User: A methionine on a strand of the Holliday junction resolvase RecU lies beneath two phenylalanines of a 75-residue minibinder. What surrounds it?

Target: MSYANRGKWLESVITHVNQIYEMNNKAIIRKVPTDINYNTRTGKAFFKAKGMVDFVGISNGKMIAFDAKNTKGKSIPFNNIQPHQVDYLQKIKAHGGAAFLLIYFERYQELYALDIDEYVGLEETLDRKSIPYSYFENIEPVQSRNGIAFDYLDIM

Starting binder: DEDDEDDDDLEALAKALKSFEEFLKEMREEYKKKEDKGDEEEKEDDKEYLEFFEEIYEEMKELYNKRKAQKEKKQ

Structure prediction before any mutation:
């Protein structure tokens, strides 16, 4: 599998996990189109890079929203998440929802959930342009449970 | 004297629906502000996102109504 397909791999895994959540009545989660959209009235393709969150839905009485990011390195750059995506995630939290980032470290084959307010706090306090993997060493990665490879809603 | 778990699920779904409805109201208000400013390309993009979130909201409402109807049949 090429490196270009690893972002599609993580999205595919999350989509599969979301299908299991829906079959088990645990959650309804949908992928928001964020890369290229077609306007069906005009037939034009355009970027929605200023768009929304990657995934949105409901679980356990709350709105759920998150972005999924990969990194090949030992850190996750702050500029990998757009300010408009952060704004929407924070709006969902303001309405009583859960909003976070799912961060996959390819080097370590580990997935972490990071609350959006904690992410913003790190951007404000770290004298860096990225969050180092060492920050996550004291956080339990998303676990595999009950036949689900990345049971990311277990953090809720 | 534990309540039925179906009651808890229905209440949880209703709470999520209300939160989602309030979020949608905010998105509609923001869309209306951009419409007043006359930025046609940004308005079209925001309209498509708003329509998508409204579709998800309608799916959740249908699920709520189905579960509520099933619970009423069990009574």
């Amino acid at each position: 599998m090429s490196y270009a397909n690893r972002g599609k791999w993580l999205e595919s895994v999350i989509t599969h996990v979301n299908q299991i959540y829906e079959m088990n009545n645990k959650a309804i989660i949908r992928k928001v189109p964020t890369d290229i959209n077609y306007n069906t009235r005009t037939g034009k393709a355009f970027f929605k890079a200023k768009g929304m969150v990657d995934f949105v839905g409901i679980s356990n009485g709350k709105m759920i929203a998150f972005d999924a990011k990969n990194t090949k390195g030992k850190s996750i750059p702050f500029n990998n998440i757009q300010p408009h995506q952060v704004d929407y995630l924070q709006k969902i939290k303001a309405h009583g929802g859960a909003a976070f980032l799912l961060i996959y470290f390819e080097r370590y084959q580990e997935l972490y959930a990071l609350d959006i307010d904690e992410y913003v706090g790190l951007e404000e306090t770290l004298d860096r342009k990225s969050i180092p993997y060492s920050y996550f060493e004291n956080i339990e990665p998303v676990q595999s449970r009950n036949g689900i490879a990345f049971d990311y809603l277990d953090i809720m | 004297d534990e309540d039925d778990e179906d009651d808890d699920d229905l209440e949880a779904l209703a709470k999520a629906l209300k939160s989602f409805e309030e979020f949608l109201k905010e998105m509609r208000e923001e869309y209306k502000k951009k419409e007043d400013k006359g930025d046609e390309e940004e308005k079209e993009d925001d309209k498509e996102y708003l329509e998508f979130f409204e579709e998800i909201y309608e799916e959740m409402k249908e699920l709520y109504n189905k579960r509520k109807a099933q619970k009423e049949k069990k009574q």

Advisor: That is target M63, which forms a hydrophobic patch with V56 and I58. The binder's first helix crosses the patch and reaches target K91 and H95, while its second covers target M52, R30 and I28. The structures and binding changes described here all come from computation, not experiment. Each design makes swaps in the template, the best binder so far.

User: What do A12→L and Y49→H do?

Advisor: This design is predicted to bind more tightly and becomes the template. In the first helix, L12 rests against target loop residues N60 and G61, which alanine only grazes. In the second, H49 gives up tyrosine's contacts with target V32, P33 and K48, keeps M52 and hydrogen-bonds to Y88. Binder F53 also gains contact with target Y88. Either swap could account for the improvement.

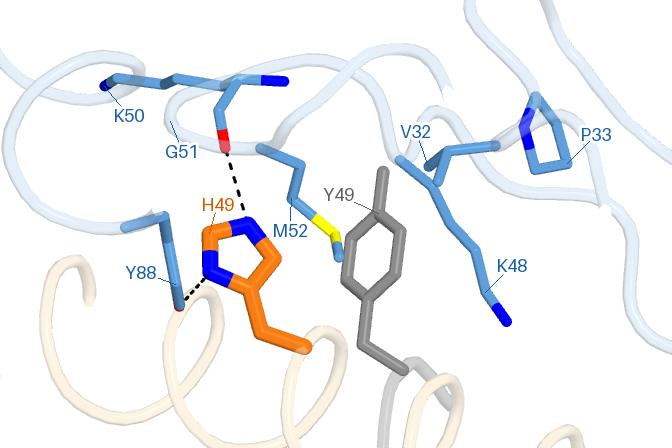
Y49→H near target P33, M52 and Y88, with the old side chain gray, the new one orange and the target blue. Throughout, dashed lines are the polar contacts of just the one model drawn; some don't hold up in repeat predictions, and the text doesn't count them.

User: And A16→D, F23→M and E48→Q?

Advisor: They come out far behind in the prediction, with no reliable placement on the target. Binder A16 sits against target I58, G61 and K62, where a partly buried charge could be costly. Methionine also removes the ring lying among target M63, K91, I92 and H95. Binder E48 has little contact to lose.

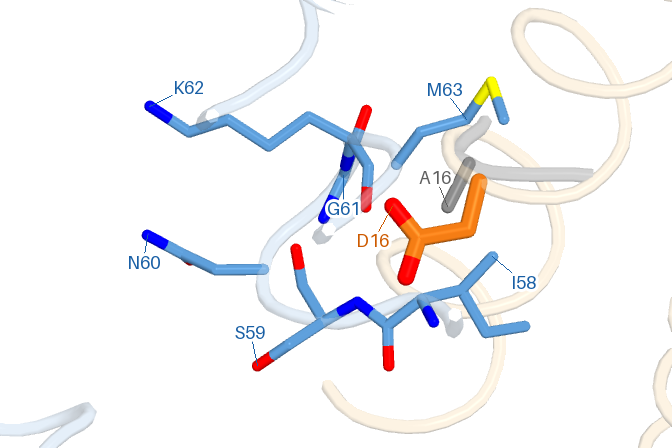
A16→D laid onto the template's pose, near target I58, G61 and K62.

User: How does E26→L with I56→Y fare?

Advisor: It is a poorer predicted binder. L26 touches target K91 but cannot make glutamate's hydrogen bond to target H95, and binder F23 loses that histidine too. Y56 keeps isoleucine's contact with target R30 and adds hydrogen bonds to the backbone of I28 and I58, so extra bonds alone do not guarantee a gain.

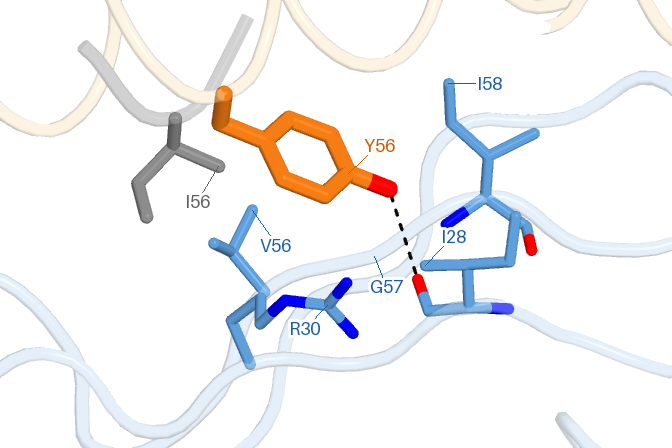
I56→Y beside target I28, R30 and I58.

User: What about K15→Y, A16→V and H49→I?

Advisor: Together they are predicted to be very harmful, leaving the binder's position uncertain. Isoleucine cannot reproduce the hydrogen bond from H49 to target Y88. Binder K15 and A16 both meet target G61, and bulkier replacements may crowd that loop.

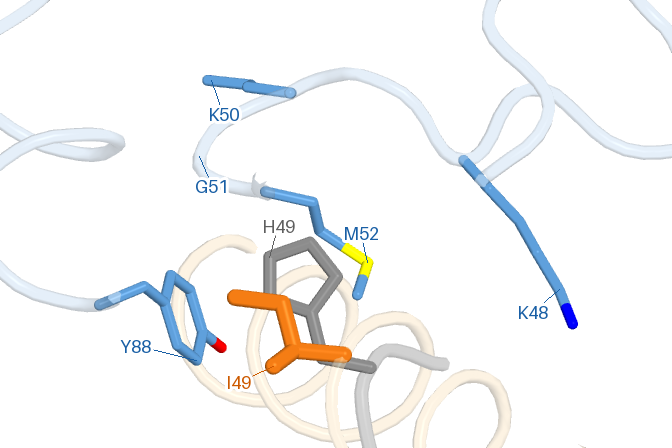
H49→I overlaid on the template's pose, near target M52 and Y88.

User: Suppose the swaps are F23→T and M60→E.

Advisor: Binding is predicted to be much weaker, and no dependable complex emerges. Threonine is probably too short to span target M63 and I92 as phenylalanine does. Binder M60 lies on target I28, G57 and I58, a nonpolar surface offering little to a carboxylate.

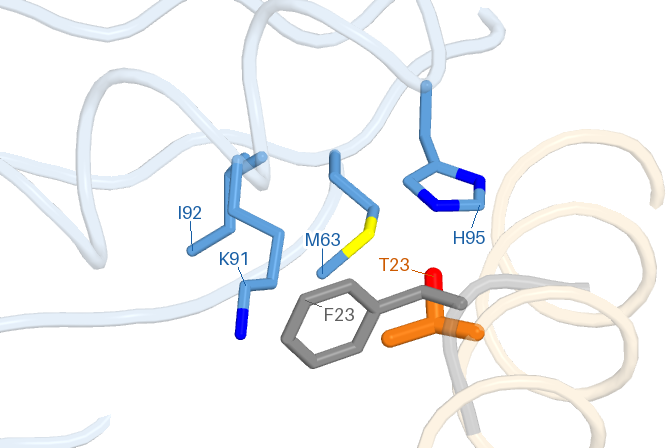
F23→T on the template's pose, among target M63, K91, I92 and H95.

User: What happens with L12→V and R67→E?

Advisor: The design falls far behind in the prediction and has no settled binding mode. Valine shortens the side chain touching target N60 and G61. Binder R67, late in the second helix, hydrogen-bonds to target N25 and the backbone of E22. Glutamate cannot donate such bonds and may be repelled by that acidic residue.

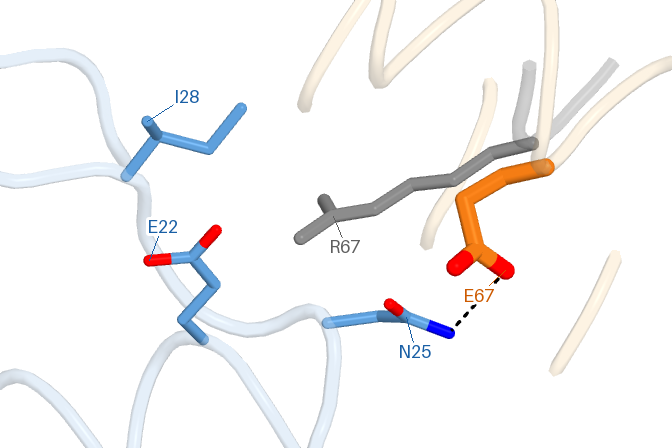
R67→E beside target E22, N25 and I28.

User: And R67→I, paired with L17→N?

Advisor: This is a much poorer predicted binder, without a trustworthy pose. Isoleucine avoids the negative charge but still lacks arginine's hydrogen-bonding group. Asparagine, meanwhile, puts a polar amide where binder L17 covers target I58. Either loss might be responsible.

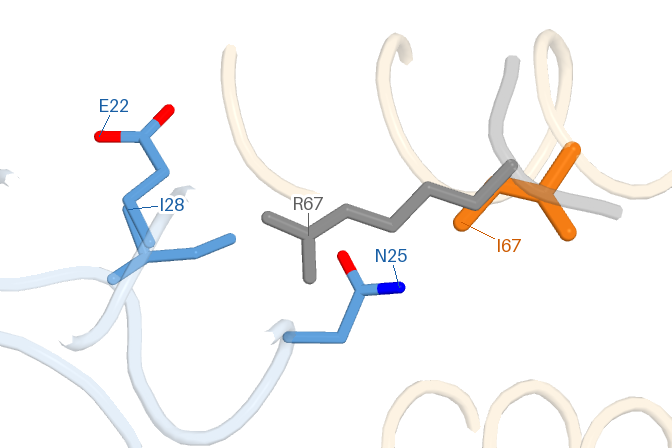
R67→I with target E22, N25 and I28.

User: How about A16→L, F23→I and E55→F?

Advisor: The binder is predicted to bind far more weakly, and its placement is unresolved. Leucine may not fit alanine's space beside target G61, and branched isoleucine cannot mimic a flat ring against target M63. Phenylalanine also removes the salt bridge between binder E55 and target R41.

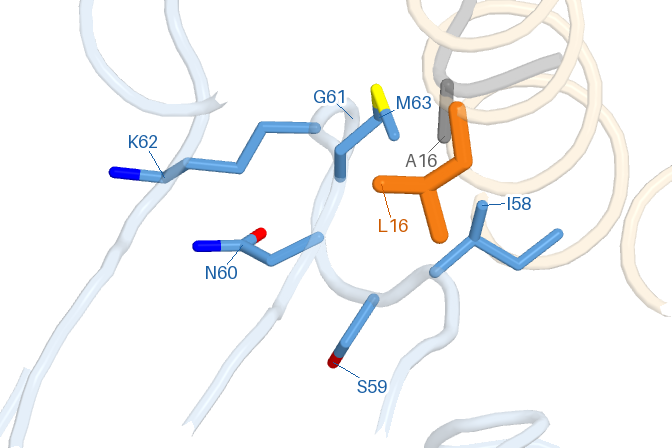
A16→L superimposed on the template's pose, near target I58, G61 and K62.

User: What follows from K15→S, F20→A and F23→E?

Advisor: A large loss of predicted binding follows, with no convincing arrangement of the partners. Both binder phenylalanines cover target M63, so trimming one and charging the other plausibly dismantles the hydrophobic center. Serine may also lose lysine's contact with target G61.

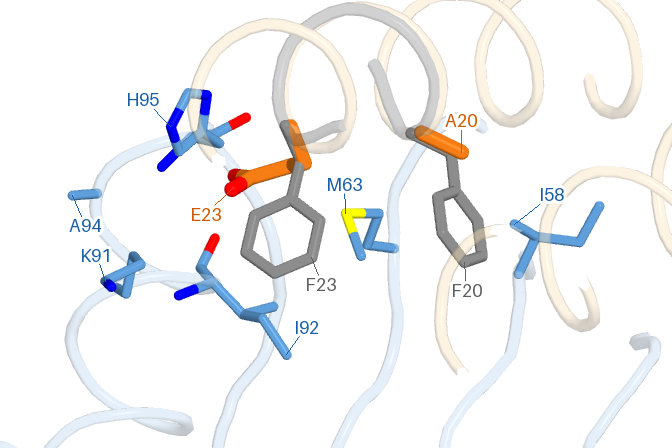
F23→E and F20→A on the template's pose, near target I58, M63 and I92.

User: What of F23→Y, M60→L and R67→M?

Advisor: These are predicted to be strongly harmful, and the new contacts cannot be read reliably. Tyrosine keeps the ring but brings a hydroxyl toward the target's M63 and I92 patch. Leucine changes the shape presented to target I28 and I58, and methionine forfeits arginine's hydrogen bonds. Chemical resemblance is not enough in this combination.

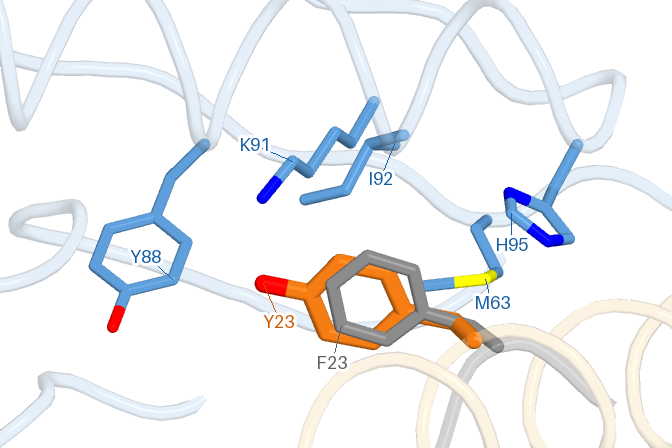
F23→Y among target M63, Y88, K91, I92 and H95.

User: Where do L17→E and S19→I land?

Advisor: Far behind in the prediction, with no clear docking position. Glutamate replaces a nonpolar contact on target I58 with a charge. Isoleucine lacks the hydroxyl through which binder S19 bonds to the backbone of target H95. Each seems mismatched to its partner.

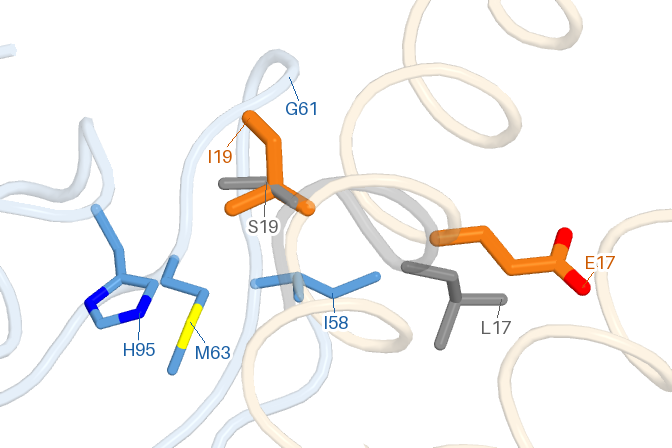
S19→I and L17→E near target I58, M63 and H95.

User: What about E26→F, E44→A and F52→W?

Advisor: This design is predicted to bind much more tightly and becomes the template. F26 trades glutamate's hydrogen bond to target H95 for packing against both K91 and H95. W52 retains target V32, P33 and M52 and extends to V56. The larger nonpolar surfaces probably help, though neither is tested alone, and binder position 44 makes no lasting contact either way.

Elsewhere, binder L13 gains target N25, and binder S19 gains target K62 and a hydrogen bond to the M63 backbone. Binder F23 loses target H95, and binder E30 loses its salt bridge to target K91.

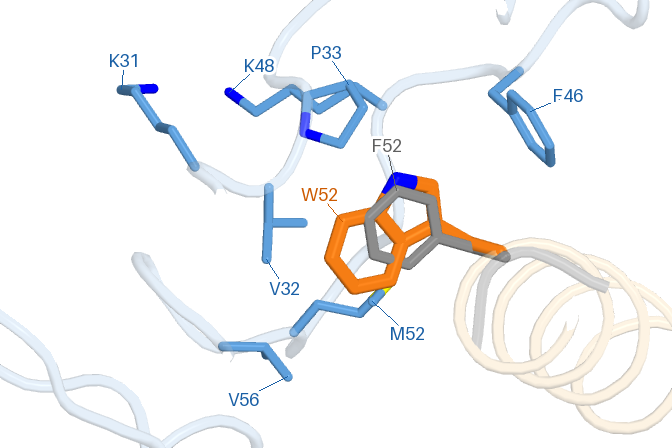
F52→W beside target V32, P33, M52 and V56.

User: How do E48→K, E58→M and L63→M compare?

Advisor: They give a poorer predicted binder, so the template stays. Binder position 48 still only brushes the target, position 58 loses a faint contact with target R41, and position 63 keeps target E22 and I28. These contacts explain little, although binder W52 parts from target V32 and V56.

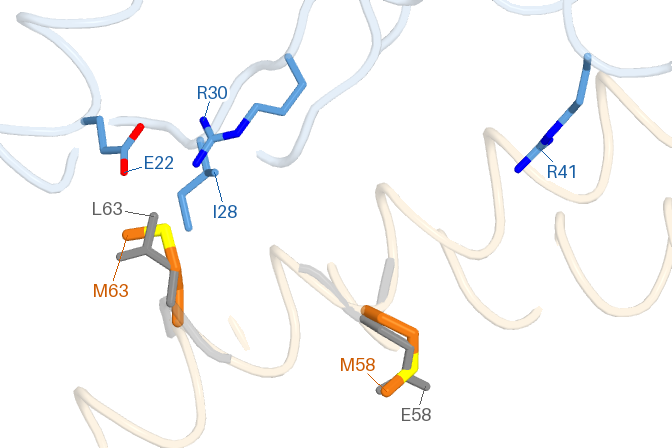
L63→M and E58→M with target E22, I28, R30 and R41.

User: And F20→I, H49→W and M60→N?

Advisor: Predicted binding is far weaker, with no well-defined complex. Binder F20 covers target V56, I58 and M63, and binder M60 covers target I28 and I58, so a smaller side chain and a polar one may leave those strands poorly covered. Tryptophan may be too bulky to preserve histidine's hydrogen bonds to target Y88 and the K50 backbone.

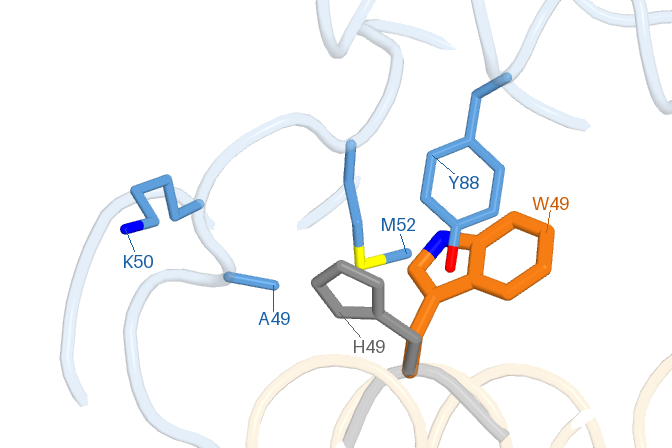
H49→W laid onto the template's pose, near target K50, M52 and Y88.

User: What is the effect of L13→S, F23→D and H49→V?

Advisor: The set is predicted to be very harmful and yields no credible pose. Serine shrinks the side chain touching target N25, A27 and I58. Aspartate puts a charge where the ring meets target M63, Y88, K91 and I92, and valine cannot supply histidine's hydrogen bonds.

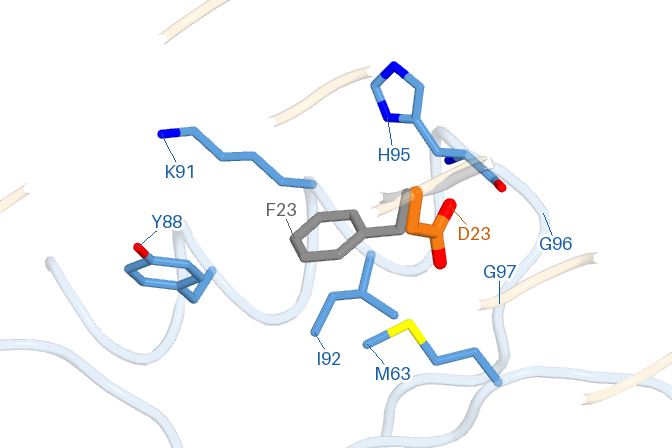
F23→D on the template's pose, among target M63, Y88, K91 and I92.

User: What about A16→G, M27→L and E59→D?

Advisor: This design comes out ahead in the prediction and becomes the template. G16 only skims target I58, G61 and K62, which alanine presses against, and L27 touches target Y88 more lightly than methionine. D59 preserves the salt bridge to target R30. Binder L13 gains target I28 and binder E30 regains target K91, while binder W52 loses target V32 and V56.

Glycine may let the helix settle beside the loop, which would fit the poor showing of designs with aspartate, valine or leucine there. The same W52 losses also occur in a poorer design, so they do not decide the outcome alone.

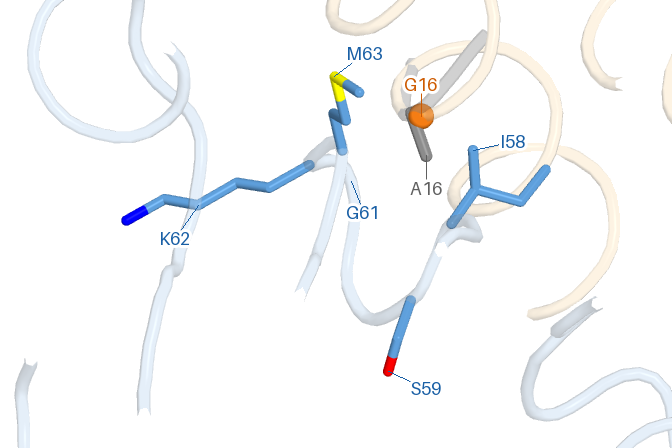
A16→G beside target I58, G61, K62 and M63.

User: Which design is best overall?

Advisor: This latest template, a far better predicted binder than the start. It carries A12→L, A16→G, E26→F, M27→L, E44→A, Y49→H, F52→W and E59→D.

Final binder: DEDDEDDDDLELLAKGLKSFEEFLKFLREEYKKKEDKGDEEEKADDKEHLEWFEEIYEDMKELYNKRKAQKEKKQ

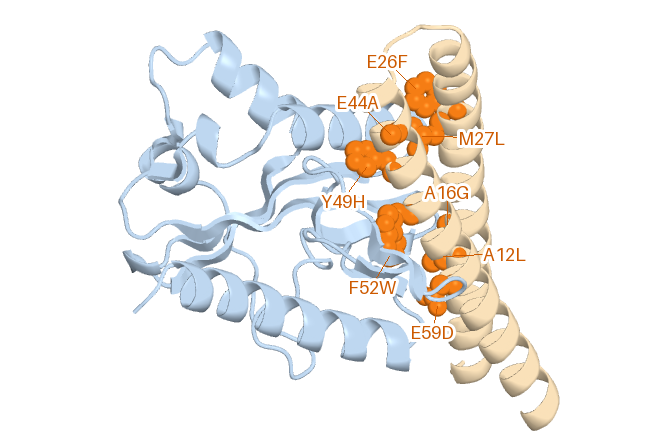
The final complex, with the target pale blue, the binder pale orange and side chains that differ from the start as orange spheres.

User: So what does this target want from a binder?

Advisor: The predictions favor a hydrophobic center, with binder F20, F23 and F53 around target M63, and binder L13, L17 and M60 over target I58. Aromatic rings suit its flanks, with binder F26 against target K91 and H95, and binder W52 against target P33 and M52. Beside the target's G61 loop, they favor leucine at binder position 12 and a very small residue at 16.

Polar partners surround this center. Binder H49 hydrogen-bonds to target Y88, binder S19 to the target M63 backbone, and binder R67 to target N25 and the E22 backbone. Acidic side chains at binder positions 9, 30 and 59 pair with target K26, K91 and R30, respectively.

Because the swaps come in groups, each preference is an inference. The predictions nevertheless argue against enlarging binder position 16, replacing F23, putting polar or charged groups on the hydrophobic strands, or removing the hydrogen-bonding groups of binder H49 and R67.